# A minibinder for an archaeal DUF2551 protein

The target was a DUF2551 domain-containing protein from Archaea.

Target sequence: MIKYLGRDESGIRKVVLNLFLTGDKFTTGEVYEFLDSGEFEVSYRGVSAMVGLMNTRLGILSINVTGDHNVYSLKNTYKTIVGSVLENY

Starting binder sequence: SIDFGKYNKLSPKEKKKLRKVLREYLKKKYGIDDKEADYILRAIIAMANDLGGELTLEEGIEDYKEAEKF

Modelled complex:
């Protein structure tokens, strides 16, 4: 977690984690639109890859694939840890 | 290339076999370990589901290389 944020030169990873901490469920498209409106230069595919690795590599996001689009949320067991890390960064 | 959009329609046995084959391919071609290949492959499968299955393995790899850039 700390190592992941330490590689975040643009601040995108921190912003996405804060989005999931303060919100509930987001589709890939909703994350993309949030970042795109926030002056980040992102592509839909780049955002999809980023949240995908948050789910698979970090293991902090849950994914629901039953609908037309993936729906991501922060795992409840990680909310306190993510909150603490973001406050100290 | 492989149509990952149909992945969720595969049986558990078919899913396991395909993942094993593709993990070995990724390890060989890109020189990554088994753990990293597994993380990347599962993320590409999820991304393909989001794109309606129109994603080649090599396109997915390129996207994840970009997502891991600084």

Every structure described here, and every gain, loss or lack of change, was computed rather than measured.

## The target helix from R45 to R57

The first variant changed V to E at position 21 and A to L at position 67 of the binder, and was predicted to be neutral. Position 21, in the binder's first helix, had no lasting contact with the target in either form. In the third helix, A67 had rested on target A49, while the longer leucine also reached target M50 and L53 and made a backbone hydrogen bond with target R13.

Elsewhere, binder D50 gained contact with target S48, but binder E59 lost its salt bridge to target R45, so gains and losses may have cancelled. The template, meaning the best design so far and the basis for each comparison, remained the starting sequence.

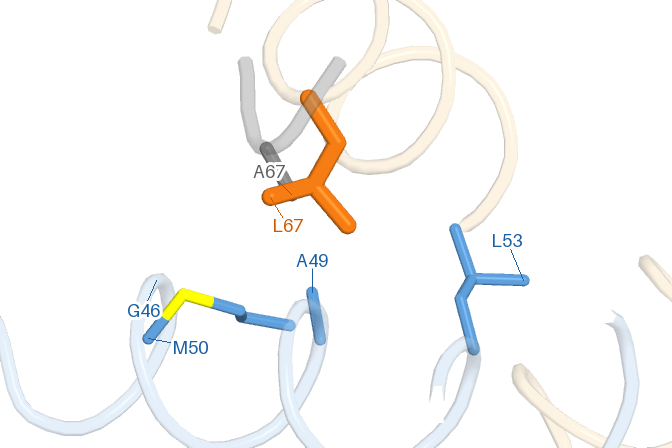
A to L at position 67 beside target G46, A49, M50 and L53, with the old side chain in gray, the new one in orange and target residues in blue. Each close-up shows one of several predicted models, with close polar atoms joined by dashes; a bond that most other predictions lack is treated as absent in the text.

N to D at position 8, E to Q at position 36 and Y to L at position 39 were together expected to reduce affinity. N8 lay in a loop with no regular target contact. In the binder's second helix, E36 had formed a salt bridge with target R57, and Y39 had lain against target T56 and R57, with a backbone hydrogen bond to T56. The variant could not be placed reliably on the target, so its new contacts were unknown. Removing both a negative charge and an aromatic ring from beside the arginine was a plausible cause.

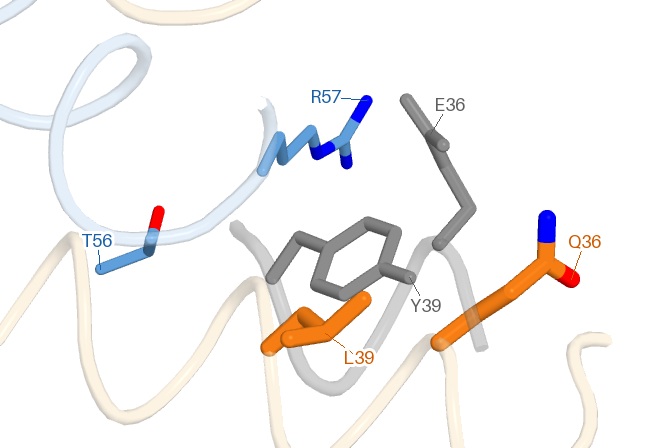
Y to L at position 39 and E to Q at position 36, with target T56 and R57.

A variant with Y to F at position 39, M to F at position 47 and D to F at position 63 was disfavored by the calculation. In the template, M47 on the second helix covered target S48 and A49, and D63 on the third formed a salt bridge with target R45. No dependable complex emerged for the variant. Rigid rings may have fitted poorly so close to the target helix, though the loss of the hydroxyl from binder Y39 could also have mattered.

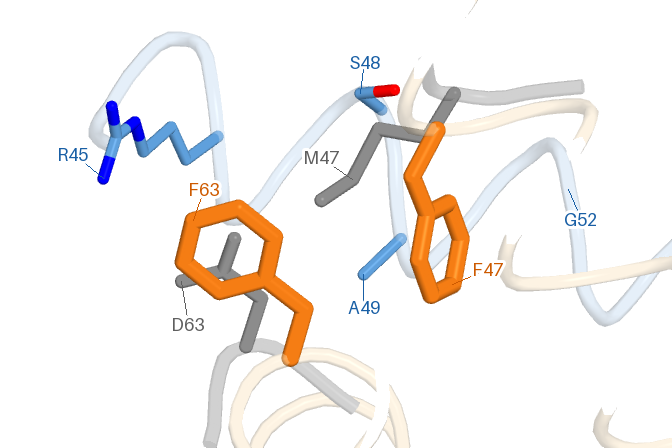
M to F at position 47 and D to F at position 63, with target R45, S48, A49 and G52.

## Binder position 50 and the target loop around N70

Changing D to T at position 50 and L to W at position 55 was predicted to be deleterious. Binder D50, on the second helix, had made hydrogen bonds to target T28 and Y44 and to the backbone of target N70. L55, in a binder loop, had only grazed target R45. The variant's binding mode was uncertain, but a threonine hydroxyl would struggle to replace a carboxylate that served several partners. The bulky tryptophan could not be cleared of blame either.

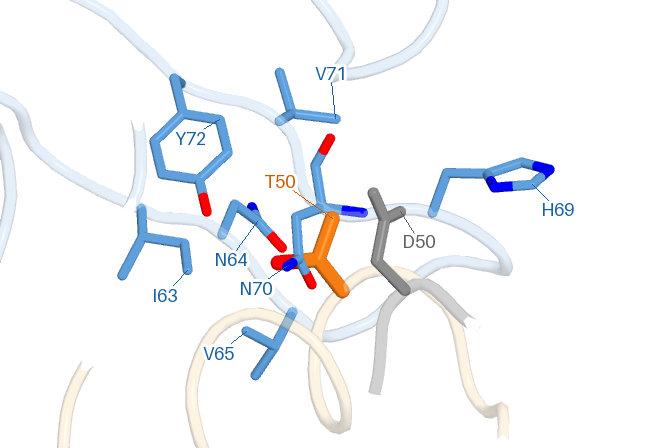
D to T at position 50, overlaid on the template's pose, near target I63, V65, H69, N70 and Y72.

The next variant combined R to M at position 42, D to H at position 50 and Y to Q at position 64, and was expected to be a weaker binder. Binder R42 had leaned on target T56 from the second helix, and Y64 on target L53 from the third. Both side chains were replaced along with the carboxylate at position 50. With no trustworthy model of the new complex, the loss could not be traced to any one substitution.

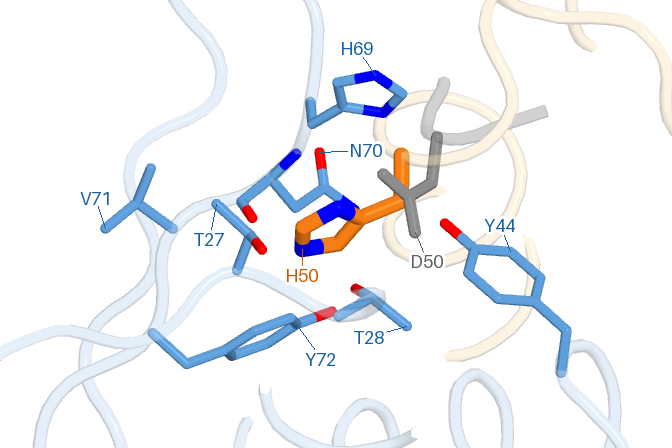
D to H at position 50, overlaid on the template's pose, with target T28, Y44, H69 and N70.

M to V at position 47 with N to H at position 49 left predicted affinity about the same. The compact valine kept the methionine's contacts with target S48 and A49. Nearby on the second helix, histidine preserved the asparagine's hydrogen bond to target N70, and also settled against target V65 and bonded to its backbone. Binder E59 added a backbone hydrogen bond with target R45. These extra contacts brought no clear advantage, and the template stayed as it was.

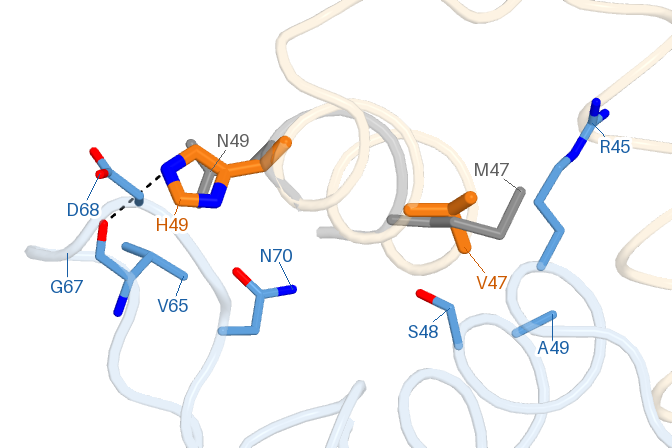
N to H at position 49 and M to V at position 47, with target S48, A49, V65 and N70.

N to H at position 49, D to E at position 50 and A to S at position 67 were jointly expected to enhance affinity. Binder H49 lay against target V65 and hydrogen-bonded to the backbone of V65 and G67. E50 kept the aspartate's bonds to target T28, Y44 and N70 while also touching H69. S67 contacted target M50 as well as A49. Toward the binder's C-terminus, E66 gained a hydrogen bond to target S43 and F70 met target V47, although L51 eased away from target Y44.

Since the histidine had already appeared in a neutral variant, the longer reach of glutamate was an attractive explanation, but no variant isolated it. All three substitutions entered the template.

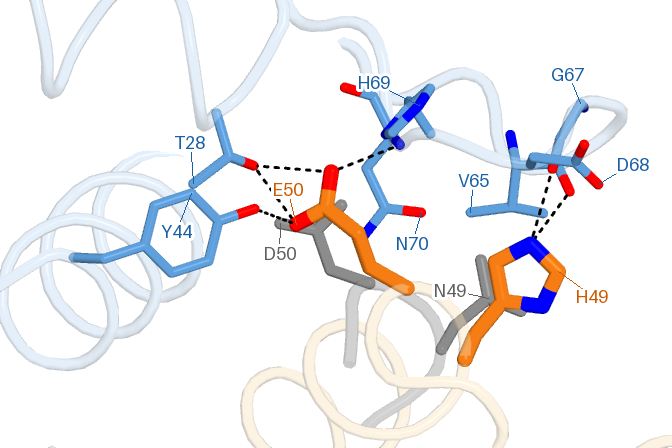
D to E at position 50 and N to H at position 49, with target T28, Y44, V65, G67, H69 and N70.

## Around target R45, T56 and R57

Y to D at position 39, R to N at position 42 and D to R at position 63 were predicted to be strongly deleterious as a set. The first two shortened the binder side chains that had covered target T56. The third put a positive charge where an aspartate had paired with target R45. Lost packing and charge repulsion were both reasonable suspects, though there was no reliable bound structure to check them against.

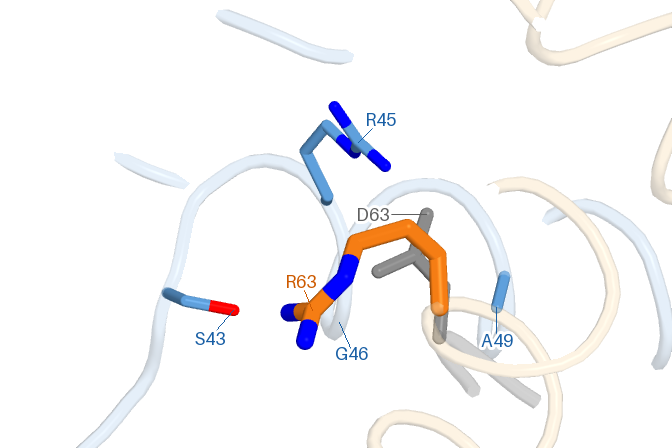
D to R at position 63, overlaid on the template's pose, near target S43, R45, G46 and A49.

With R to H at position 42, L to M at position 51 and E to L at position 66, the design was expected to be a much weaker binder. In the template, R42 touched target T56, L51 only brushed target Y44 and R45, and E66 hydrogen-bonded to target S43. A leucine side chain cannot make that bond. Beyond this, the old contacts did little to explain so large a drop, and the new ones could not be assigned.

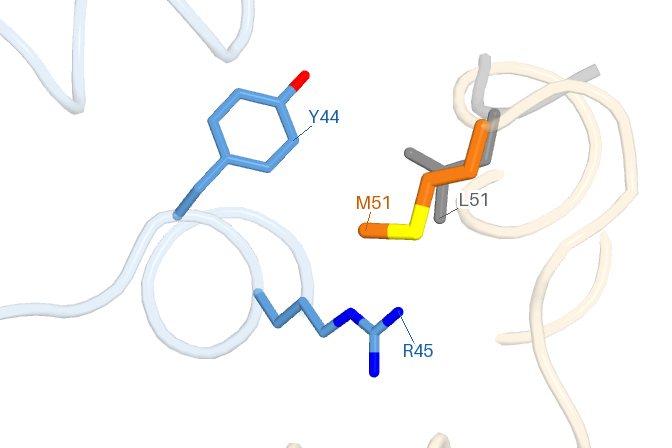
L to M at position 51, beside target Y44 and R45.

E to R at position 50, E to F at position 59 and E to N at position 68 were heavily disfavored by the calculation. Binder E50 had held the hydrogen bonds to target T28, Y44 and N70. On the third helix, E59 had sat at the fringe of target R45, and E68 had formed a salt bridge with target R57. The variant found no convincing placement. Removing three acids and adding an arginine probably made the binder a poor match for this arginine-rich surface.

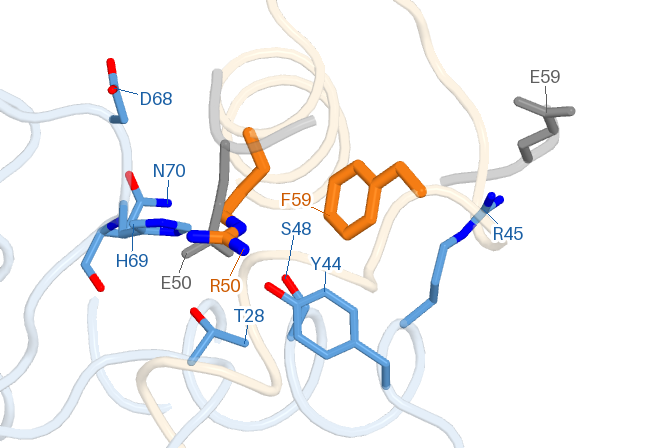
E to R at position 50 and E to F at position 59, overlaid on the template's pose, with target T28, Y44, R45, H69 and N70.

D to H at position 38 and D to N at position 63 were predicted to be neutral, and were not kept. Position 38, on the second helix, did not engage the target before or after. N63 still lay against target R45, with a hydrogen bond replacing the salt bridge. Binder E66 and S67 picked up contact with target G46, and F70 made a backbone hydrogen bond with target S10. The negative charge at position 63 therefore appeared dispensable.

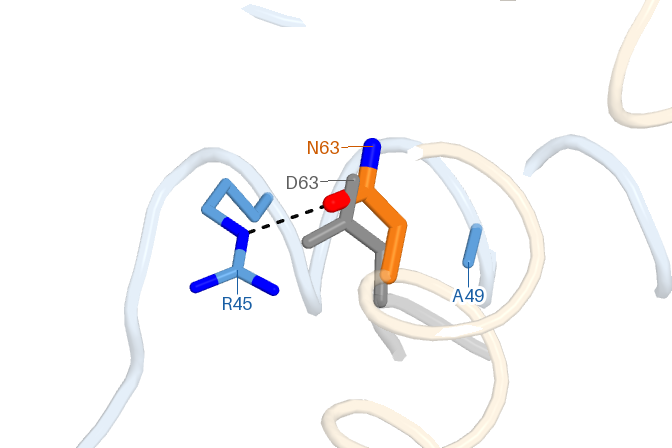
D to N at position 63, with target R45 and A49.

Pairing Y to E at position 39 with H to A at position 49 was expected to reduce affinity sharply. Glutamate might seem a natural partner for target R57, but it lacks the broad ring that binder Y39 had laid across target T56 and R57. Alanine likewise removed the ring that had reached target V65. The complex was too uncertain to interpret, and either loss could have been responsible.

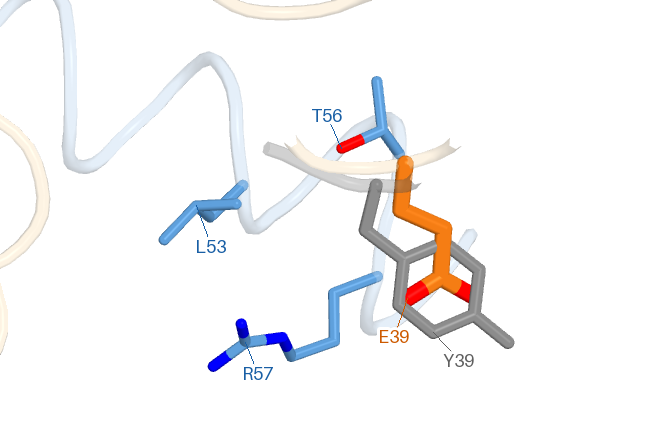
Y to E at position 39, near target L53, T56 and R57.

## The binder's C-terminus and target V42 to M50

D to S at position 3 and F to Y at position 70 were predicted to be beneficial. Position 3, in the binder's N-terminal loop, made no persistent target contact with either residue. At the other end of the chain, F70 had nestled among target I12, V42, G46, V47 and M50. Tyrosine kept this largely hydrophobic packing and added a hydrogen bond to the backbone of target S43. That bond was the likelier source of the gain, although the two substitutions were not tested apart. Both joined the template.

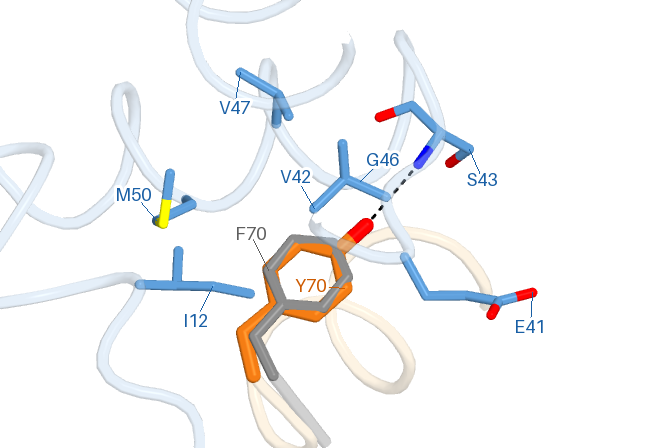
F to Y at position 70, among target I12, V42, S43, G46, V47 and M50.

L to R at position 51 and D to T at position 63 gave what was expected to be a far weaker binder. Where binder L51 had only skimmed target Y44 and R45, arginine brought its positive charge close to that of R45. T63 hydrogen-bonded to the same target arginine but offered no balancing charge. Some backbone hydrogen bonds appeared elsewhere, while binder S67 lost contact with target M50 and E68 lost its salt bridge to target R57. Because an uncharged residue had been tolerated at position 63, repulsion from R51 seemed the better explanation.

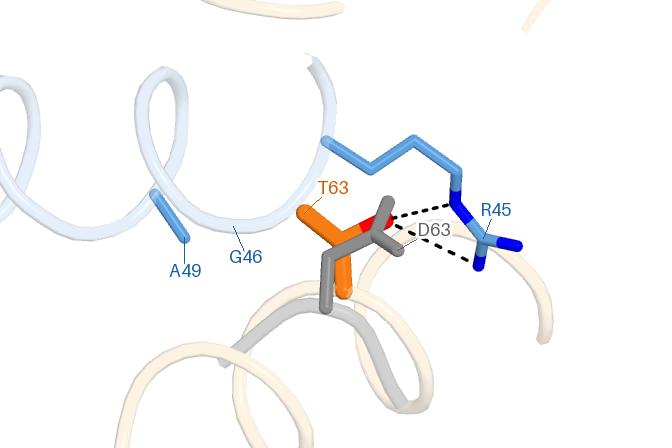
D to T at position 63, with target R45, G46 and A49.

M to V at position 47 and D to A at position 63 were favored by the calculation, and both were carried forward. Binder V47 again covered target S48 and A49, and A63 stayed against target R45 without a salt bridge. Binder H49 exchanged its hydrogen bond to the backbone of target G67 for one to N70, and E50 shifted its packing from target N70 to T28 and Y44. Smaller side chains may have let the helices seat better. Valine had earlier been part of a neutral variant, so the gain may have depended on the alanine or on the updated template.

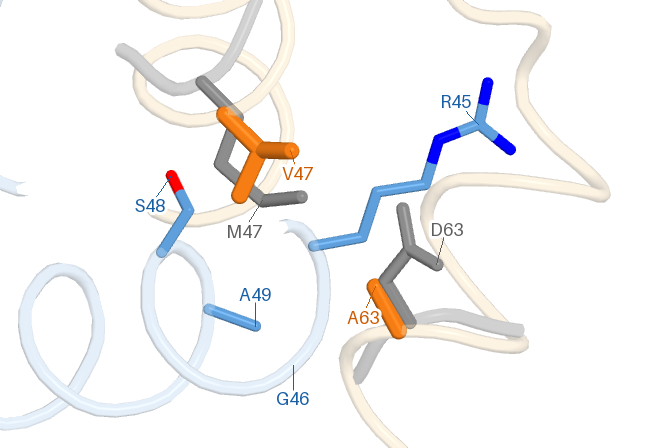
M to V at position 47 and D to A at position 63, with target R45, G46, S48 and A49.

## Behind the interface and across its face

L to M at position 10 and L to F at position 18 were expected to enhance affinity, and this variant became the template. Neither site, one in a loop and one in the first helix, had sustained contact with the target before or after. At the interface, binder R42 simply stopped resting on target T56. The contacts did not explain the improvement, though a change in the binder's internal packing was possible.

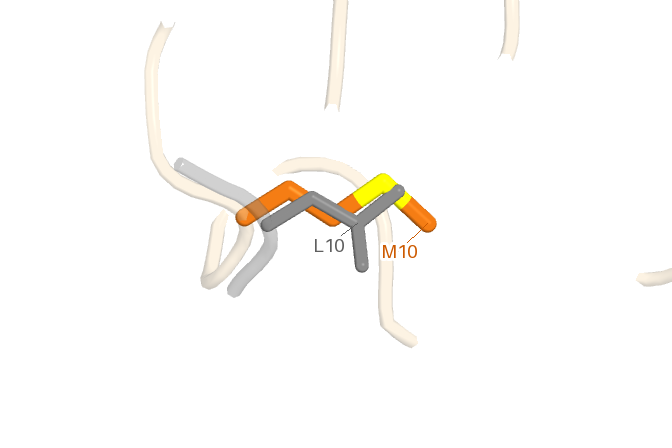
L to M at position 10, with no target residue near enough to be drawn.

A to Y at position 43, E to L at position 50 and Y to F at position 70 were predicted to be highly deleterious. Binder A43, on the second helix, had fitted against target G52 and L53, where there was probably little room for tyrosine. Leucine could not reproduce the side-chain hydrogen bonds of E50, whose target partners were now T28, Y44, H69 and N70. Phenylalanine lacked the hydroxyl for bonding to the backbone of target S43. No credible bound arrangement was available to separate these effects, and the template was retained.

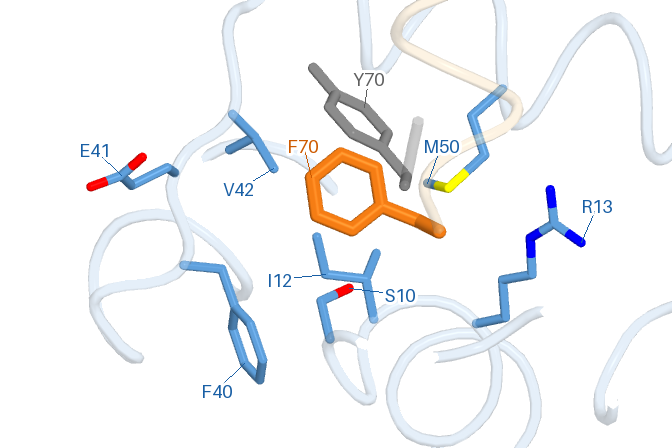
Y to F at position 70, overlaid on the template's pose, near target S10, I12, R13, V42 and M50.

## What this target wants from a binder

The best design was the variant that introduced M10 and F18, and it also carried S3, V47, H49, E50, A63, S67 and Y70 from earlier templates. It was expected to be a far stronger binder than the starting design, and its interface was modelled with confidence.

Final binder sequence: SISFGKYNKMSPKEKKKFRKVLREYLKKKYGIDDKEADYILRAIIAVAHELGGELTLEEGIEAYKESEKY

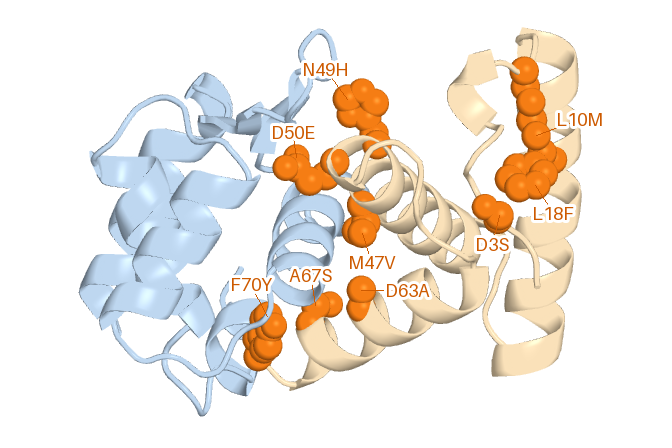
The whole final complex, with the target in pale blue, the binder in pale orange and the side chains that differ from the start as orange spheres.

The predictions favored a carboxylate at binder position 50, where glutamate hydrogen-bonded to target T28, Y44, H69 and N70, with histidine at position 49 reaching target V65. They also favored tyrosine at position 39, across target T56 and R57, and at position 70, in the hydrophobic patch beside target S43. Along the target helix from R45 to L53, the preferred design used small side chains: A43, V47, A63 and S67. Around them, binder glutamates 36, 59 and 68 paired with target arginines, E66 bonded to target S43, and Y64 met target L53 and R57.

The calculation disfavored every variant that removed the acid at position 50, replaced Y39 or R42, or put arginine near target R45 at position 51 or 63. Variants with aromatic rings at positions 43, 47 or 63 also fared poorly. Because substitutions always came in groups, these were patterns rather than isolated effects. Taken together, the predictions favored a binding face with small central side chains, tyrosines at positions 39 and 70, and acids placed to meet the target's hydrogen-bond donors and arginines.